A binder for this site on TsaE, the bacterial tRNA threonylcarbamoyladenosine biosynthesis protein, faces a mixed chemical problem. Leucines and a phenylalanine offer greasy surface to bury, but among them lie charged side chains and backbone groups that need either water or a polar partner. The structures and outcomes that follow all come from computational prediction of the interface, not from measurement.

The target sequence is: MKYMSKSDNETVMLGKRLGSILKGGDAVALSGPLGSGKTWLTKGIGIGLGVDPDEVISSPSFSLVNEYQGRCLLYHIDLYRLDKLNDIALLGLDDYFHENSAVVVEWSERSPGLFPPGYISIRIEITGDNTRSIEINSDDPDTLERLEKGFI

The starting binder is: SSEERQRRAAEKFYRKLYRKIKKALESGDDDIADRLIKILVFLYEQAGGNLPVSDELKELIDEIYKKYKAQ

In silico complex, binder last:
Amino acid sequence: MKYMSKSDNETVMLGKRLGSILKGGDAVALSGPLGSGKTWLTKGIGIGLGVDPDEVISSPSFSLVNEYQGRCLLYHIDLYRLDKLNDIALLGLDDYFHENSAVVVEWSERSPGLFPPGYISIRIEITGDNTRSIEINSDDPDTLERLEKGFI
Amino acid sequence: SSEERQRRAAEKFYRKLYRKIKKALESGDDDIADRLIKILVFLYEQAGGNLPVSDELKELIDEIYKKYKAQ
């Protein structure tokens, strides 16, 4: 599924649509270059999941992981600062993937073995000054059907 | 509050990392312990030595950091 965004606000609104269909057990792998809007999309996902809009959703800094409460727990993991580490798998980040939590991972390509079967992959490409191409996929047919129905 | 939830998330993460390090050391898995300590030191230094964790956990981490730097 492929979408165009023409602004940061449109990226947030797309994230909100995705967040409205997420549930505990869902995992989202975000990839794209710096400045592509991964954190804007994550902010939208938080809003759609029911996280208080007054909470600041920002890239985790010292903890790698931020936690938010929506319809379920939302873990926001950002692997940006781990680009020079070889042993990310030793951190046990897979422990955040529970039936009671949704997980969004920025810079997901830095830990390709992290994600459970049926995870949602999102690739953001910069296509212009304010324009982005956002591709949303899953290898799981039930997850893909849920995505298609939730975006109509 | 959101800030309180973020502190709890950080506490859980760093306490788990600390326990993994202690378990590796107790098991004699020195290669695994060294690799985990390097990750902890990296994160500690990125935070300027000021991790958003309890005073108890900060003292435990400070001990690991000082020992690593003394090598």

The binder's first helix runs past the target's strand around Asn66 and reaches Leu91, while its second helix spans the target from Leu90 to Phe62. Residues numbered 52 or lower here are the binder's, and those from 55 upward are the target's. Each design is compared with the baseline, the best design so far.

Q: What happens with tyrosine in place of Phe13 and histidine in place of Arg35?

A: The pair is predicted to be severely damaging. In the baseline, Phe13 nestles among the target's Leu64, Leu91 and Leu93, while Arg35 forms a salt bridge with Asp87. The new design yields no reliable model of the complex, so neither swap can be singled out.

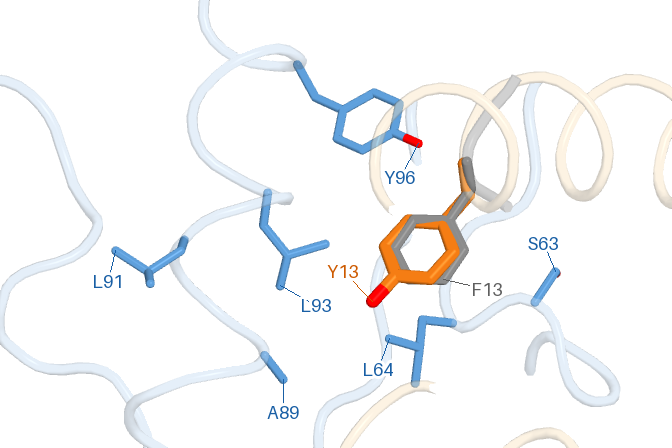
Tyrosine in place of Phe13 near target Leu64, Leu91 and Leu93, with the old side chain gray, the new one orange and target residues blue. The close-ups each come from a single predicted structure, whose polar contacts are dashed; the discussion ignores those that don't recur across predictions.

Q: How about glycine in place of Arg35 and phenylalanine in place of Leu43, both in the second helix?

A: These swaps are predicted to be tolerated, with little net change. Glycine gives up the salt bridge to Asp87 and only grazes Leu90, while the larger Phe43 keeps Leu64 and reaches Leu82. Either the bridge is dispensable or the added burial offsets its loss. The baseline stays.

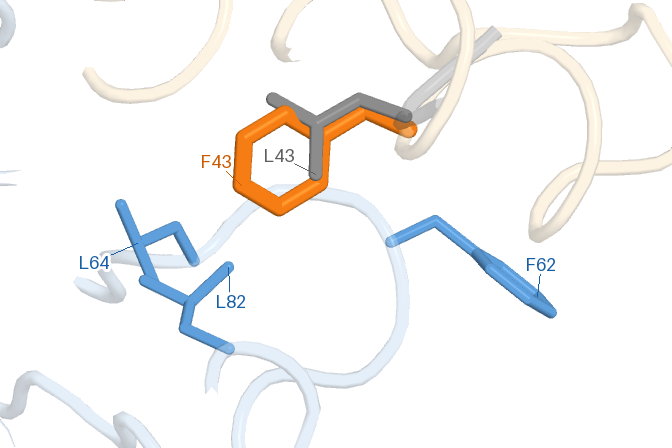
Phenylalanine in place of Leu43, with target Phe62, Leu64 and Leu82.

Q: Suppose we put methionine in place of Phe13, tyrosine in place of Arg35 and tyrosine in place of Leu36?

A: The prediction is heavily damaging. The original residues cover the target's leucine cluster, with Arg35 and Leu36 both against Leu90. Trading a flat ring for a flexible chain and adding bulky rings elsewhere may spoil that fit, but no trustworthy arrangement emerges to check.

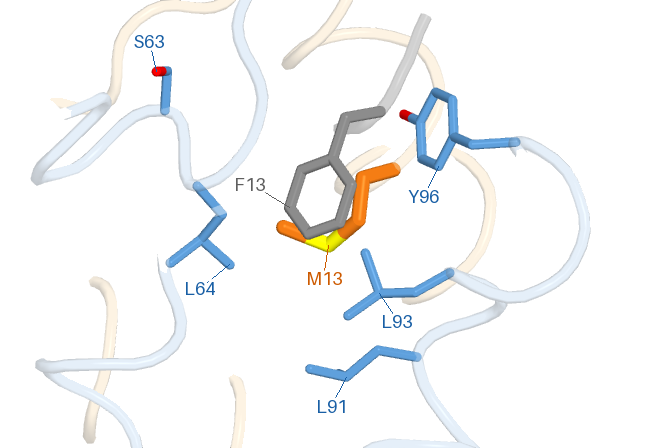
Methionine in place of Phe13, with target Leu64, Leu91 and Leu93.

Q: What about tyrosine in place of Leu17 and histidine in place of Phe42?

A: This design is predicted to be advantageous and becomes the baseline. Tyr17 rests against Leu91, as leucine did. His42 keeps the Leu85 contact and hydrogen-bonds to the backbone of Arg81, which phenylalanine's side chain cannot do. The binder's Lys20 also gains a hydrogen bond to Leu90's backbone, and Gln46 meets Phe62. Either swap could be responsible.

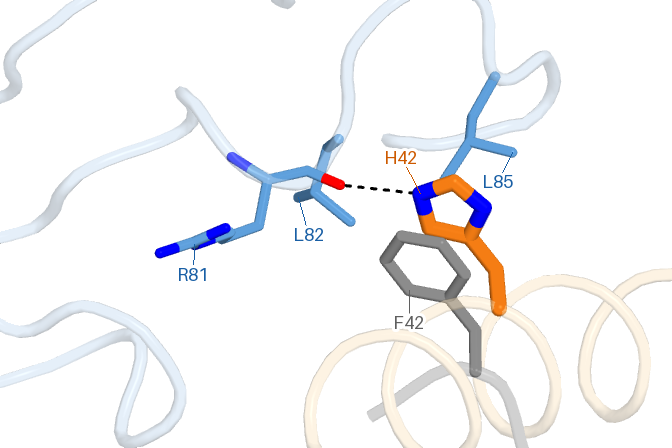
Histidine in place of Phe42, with target Arg81, Leu82 and Leu85.

Q: In the first helix, what follows from tyrosine in place of Gln6, glycine in place of Ala9 and glutamate in place of Lys16?

A: Together they are predicted to be damaging. Tyr6 trades glutamine's hydrogen bond to the Glu67 backbone for one to Val56. Glu16 loses lysine's salt bridge with Asp95, as expected of an acid facing an acid. Gly9 makes as little contact as alanine did and may loosen the helix.

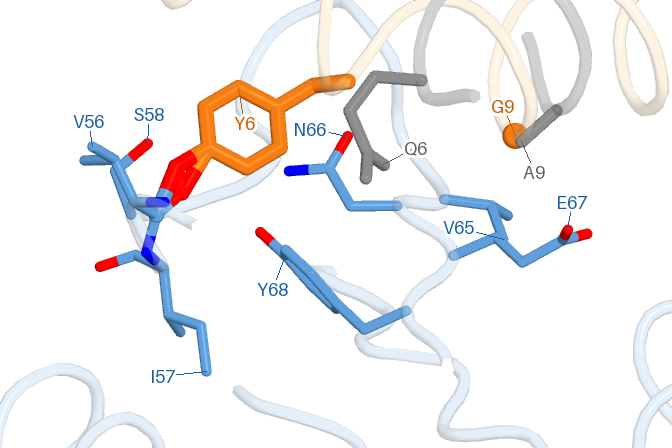
Tyrosine in place of Gln6 and glycine in place of Ala9, with target Val56, Asn66 and Glu67.

Q: And aspartate in place of Tyr14, with methionine in place of Ile39?

A: A severely damaging result is predicted. In the baseline, Tyr14 hydrogen-bonds to the backbone of Phe62, and Ile39 lies against Asp87 and Leu91. Aspartate is probably too short to replace that bond, but without a dependable model of the complex the cause stays open.

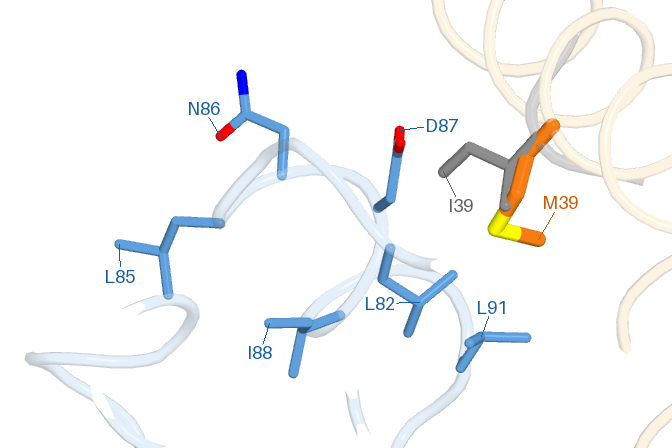
Methionine in place of Ile39, with target Leu85, Asp87 and Leu91.

Q: What do methionine in place of Lys20 and isoleucine in place of His42 do?

A: They are predicted to be strongly damaging. Met20 touches Leu91 but gives up the hydrogen bond to Leu90's backbone. Ile42 loses the bond to Arg81's backbone and scarcely reaches Leu85. The binder's Phe13 also slips away from Leu91 and Leu93. Greasier side chains seem a poor exchange for these polar ones.

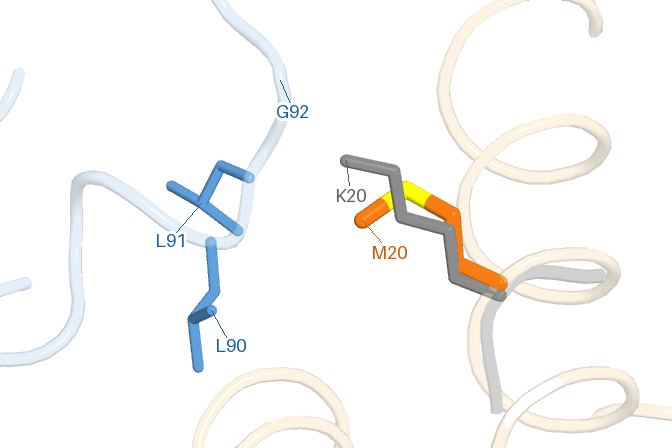
Methionine in place of Lys20, with target Leu90, Leu91 and Gly92.

Q: How does the binder fare with serine in place of Arg8 and arginine in place of Tyr17?

A: The model finds this tolerated, leaving the baseline unchanged. Ser8 loses the salt bridge to Glu67. Arg17 still lies along Leu91 and adds hydrogen bonds to the backbone of Leu91 and Gly92, although Phe13 loses touch with Leu91. The gains and losses may cancel.

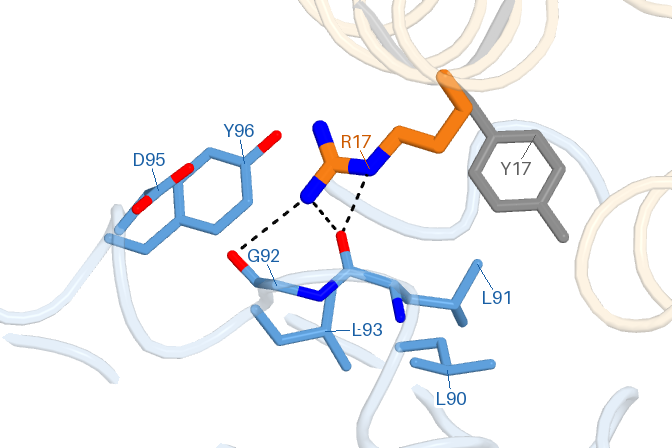
Arginine in place of Tyr17, with target Leu91 and Gly92.

Q: What if we put valine in place of Ala9 and arginine in place of Lys12?

A: The combination is predicted to be advantageous, and both swaps are carried forward. Alanine only brushed Val65 and Glu67, whereas the branched valine fits against them. Lys12 had no lasting partner, but Arg12 forms a salt bridge with Glu67. Both plausibly tighten the fit to the target's strand.

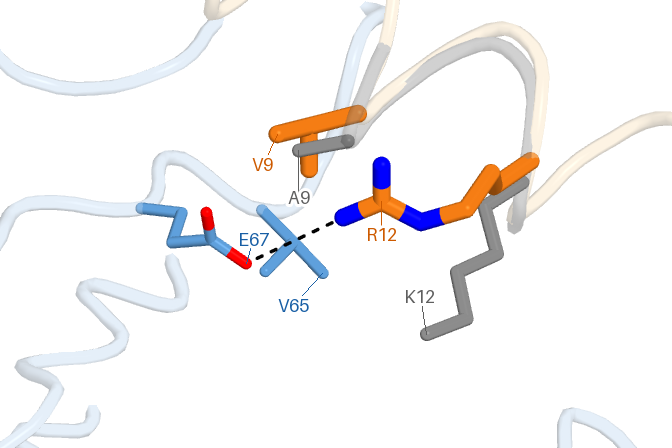
Valine in place of Ala9 and arginine in place of Lys12, with target Val65 and Glu67.

Q: What comes of proline in place of Arg12 and alanine in place of Gln46?

A: This is predicted to be damaging. Ala46 still touches Phe62, but Pro12 forfeits the Glu67 salt bridge. Proline also lacks the backbone NH that a helix uses, which may explain why nearby contacts rearrange and the binder's Gln6 lets go of Asn66 and Glu67.

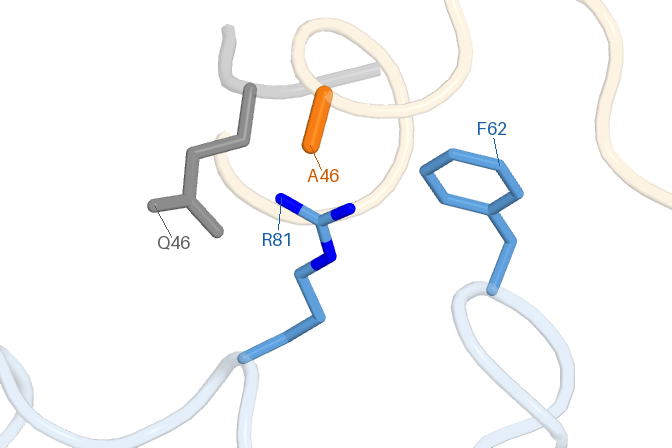
Alanine in place of Gln46, with target Phe62 and Arg81.

Q: Now take methionine in place of Gln6 and lysine in place of Ile39. What happens?

A: The predicted effect is severely damaging. Methionine's side chain cannot make glutamine's hydrogen bond to the Glu67 backbone, and lysine brings a charge to where isoleucine covers Leu91. Either might be costly, but the complex is too uncertain to show new contacts.

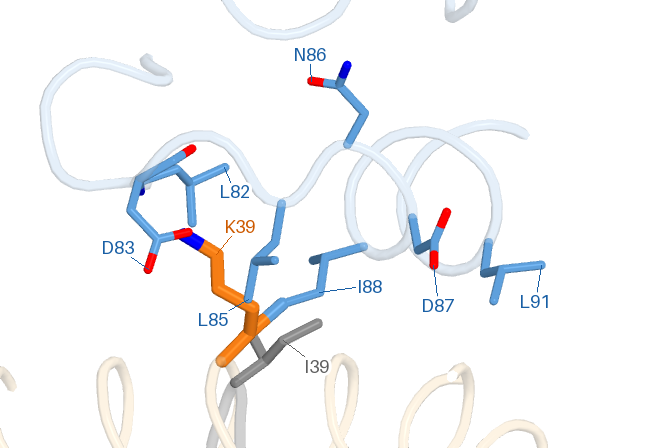
Lysine in place of Ile39, with target Leu85, Asp87 and Leu91.

Q: What about tyrosine in place of Leu43 and glutamate in place of Gln46?

A: The pair is computed to be strongly damaging. Tyr43 keeps Leu64 and Leu82, and Glu46 keeps Phe62 while adding a salt bridge to Arg81. Farther off, the binder's Phe13 leaves Leu91 and Lys20 loses its bond to Leu90. The local contacts do not explain so large a setback.

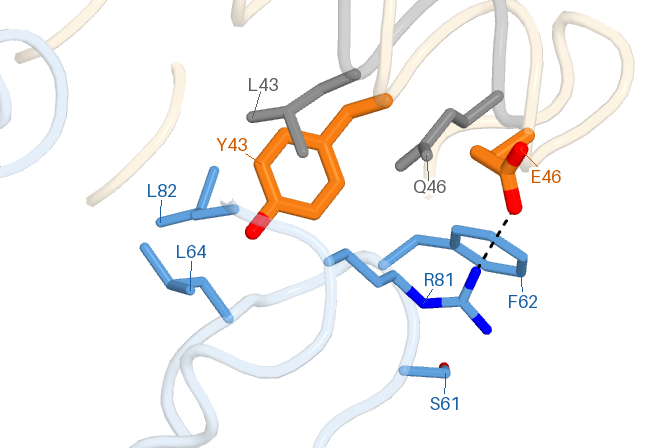
Tyrosine in place of Leu43 and glutamate in place of Gln46, with target Phe62, Leu64, Arg81 and Leu82.

Q: How do tyrosine in place of Phe13 and leucine in place of Gln46 fare?

A: They are predicted to be damaging. Tyr13 keeps Leu64, Leu91 and Tyr96 and adds a hydrogen bond to Leu91's backbone, while Leu46 stays against Phe62. The binder's His42 loses its bond to Arg81. Burying a hydroxyl among leucines may cost more than it returns, though the contacts give no clear answer.

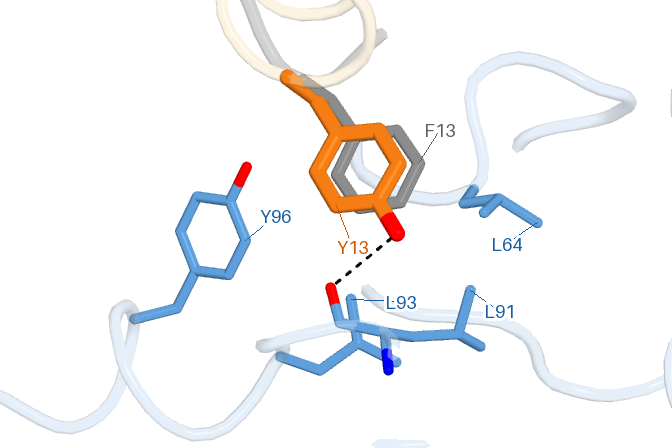
Tyrosine in place of Phe13, with target Leu64, Leu91, Leu93 and Tyr96.

Q: What follows from aspartate in place of Arg35, valine in place of Leu43 and alanine in place of Pro52?

A: The prediction is heavily damaging. Asp35 turns the salt bridge with Asp87 into a meeting of like charges. The shorter Val43 loses Leu64 and hardly reaches Leu82, and Ala52, in the loop after the second helix, drops proline's contacts with Phe62 and Ser63. Repulsion and lost burial probably add up.

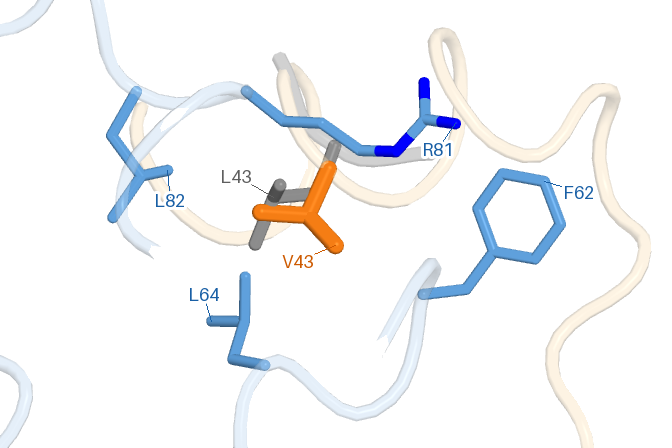
Valine in place of Leu43, with target Phe62, Leu64 and Leu82.

Q: And histidine in place of Gln6, with glutamate in place of Ala47?

A: These swaps are predicted to be severely damaging. His6 stays against Asn66 but lacks the hydrogen bond to Glu67's backbone. Glu47 gains a salt bridge with Arg81, yet the binder's Gln46 loses Phe62 and Pro52 loses Ser63, perhaps because the larger side chain crowds that corner.

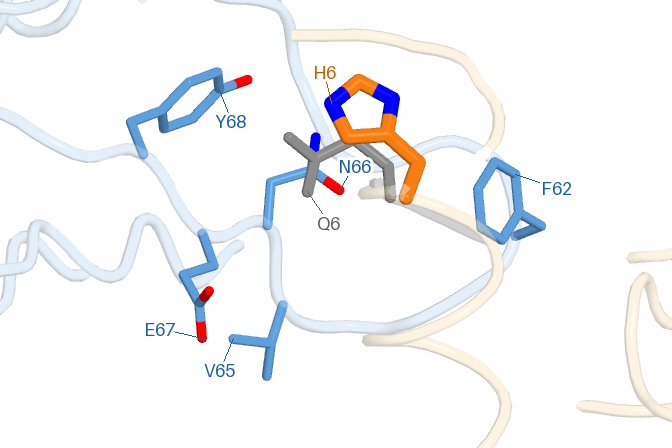
Histidine in place of Gln6, with target Asn66 and Glu67.

Q: What do we get from alanine in place of Val9 and leucine in place of Ala47?

A: A strongly damaging outcome is predicted. Ala9 again only skims Val65 and Glu67. Leu47 touches Phe62 as alanine did, but the binder's Gln46 loses that ring, just as it did beside Glu47. This suggests little spare room at position 47, although the smaller residue at 9 may share the blame.

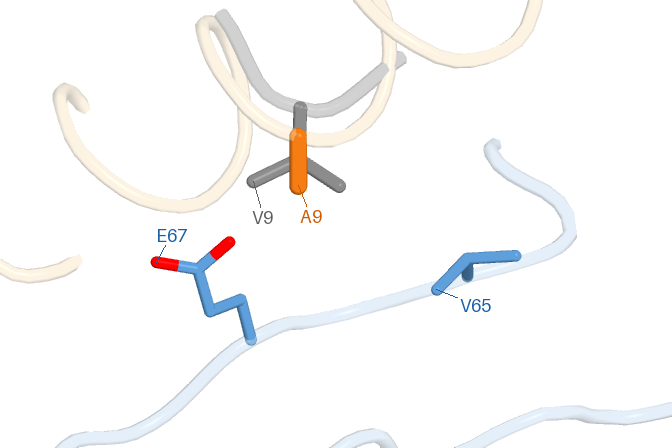
Alanine in place of Val9, with target Val65 and Glu67.

Q: What happens with tyrosine in place of Arg5, tryptophan in place of Tyr17 and isoleucine in place of Gln46?

A: The set is predicted to be advantageous and is kept. Tyr5 gives up salt bridges with Glu55 and Glu67, instead lying against Glu67 and hydrogen-bonding to it. Trp17 presents a broader ring to Leu91. Ile46 touches Arg81 as well as Phe62, and the binder's Leu43 now reaches both. Closer packing is a plausible reason, though no single swap can be credited.

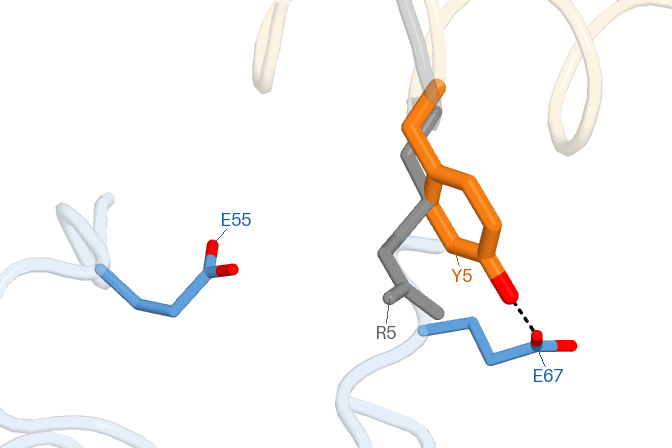
Tyrosine in place of Arg5, with target Glu55 and Glu67.

This last design is the best overall, predicted to be far better than the start and with a confidently modelled interface. It carries Tyr5, Val9, Arg12, Trp17, His42 and Ile46.

Its sequence is: SSEEYQRRVAERFYRKWYRKIKKALESGDDDIADRLIKILVHLYEIAGGNLPVSDELKELIDEIYKKYKAQ

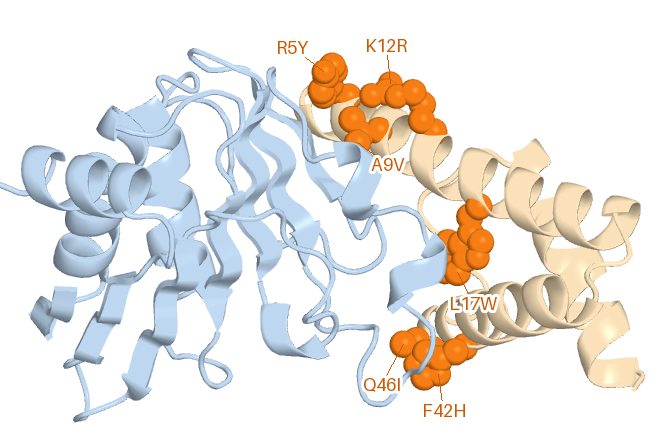
The final complex, with the target pale blue, the binder pale orange and side chains that differ from the start as orange spheres.

Since the swaps always came in groups, preferences at single positions remain inferences. Over the target's leucines, the predictions favor hydrophobic cover from the binder's Phe13, Leu36, Ile39 and Leu43, with a large side chain at 17. Along the strand, they favor Gln6 bonding to the backbone, Val9 filling the gap, and Tyr5 and Arg12 engaging Glu67. Around the target's Phe62, the favored arrangement has Tyr14 bonding to the backbone and Ile46, a small Ala47 and Pro52 against the ring. At the margins, His42 suits the spot beside Leu85, and Lys16 and Arg35 complement Asp95 and Asp87.

The predictions argue against acids facing those aspartates, proline within the first helix, extra bulk at 47, and replacing Gln6, Phe13 or Ile39. They also caution against prizing a new salt bridge for its own sake, since both designs that paired a glutamate with the target's Arg81 are predicted to fare much worse.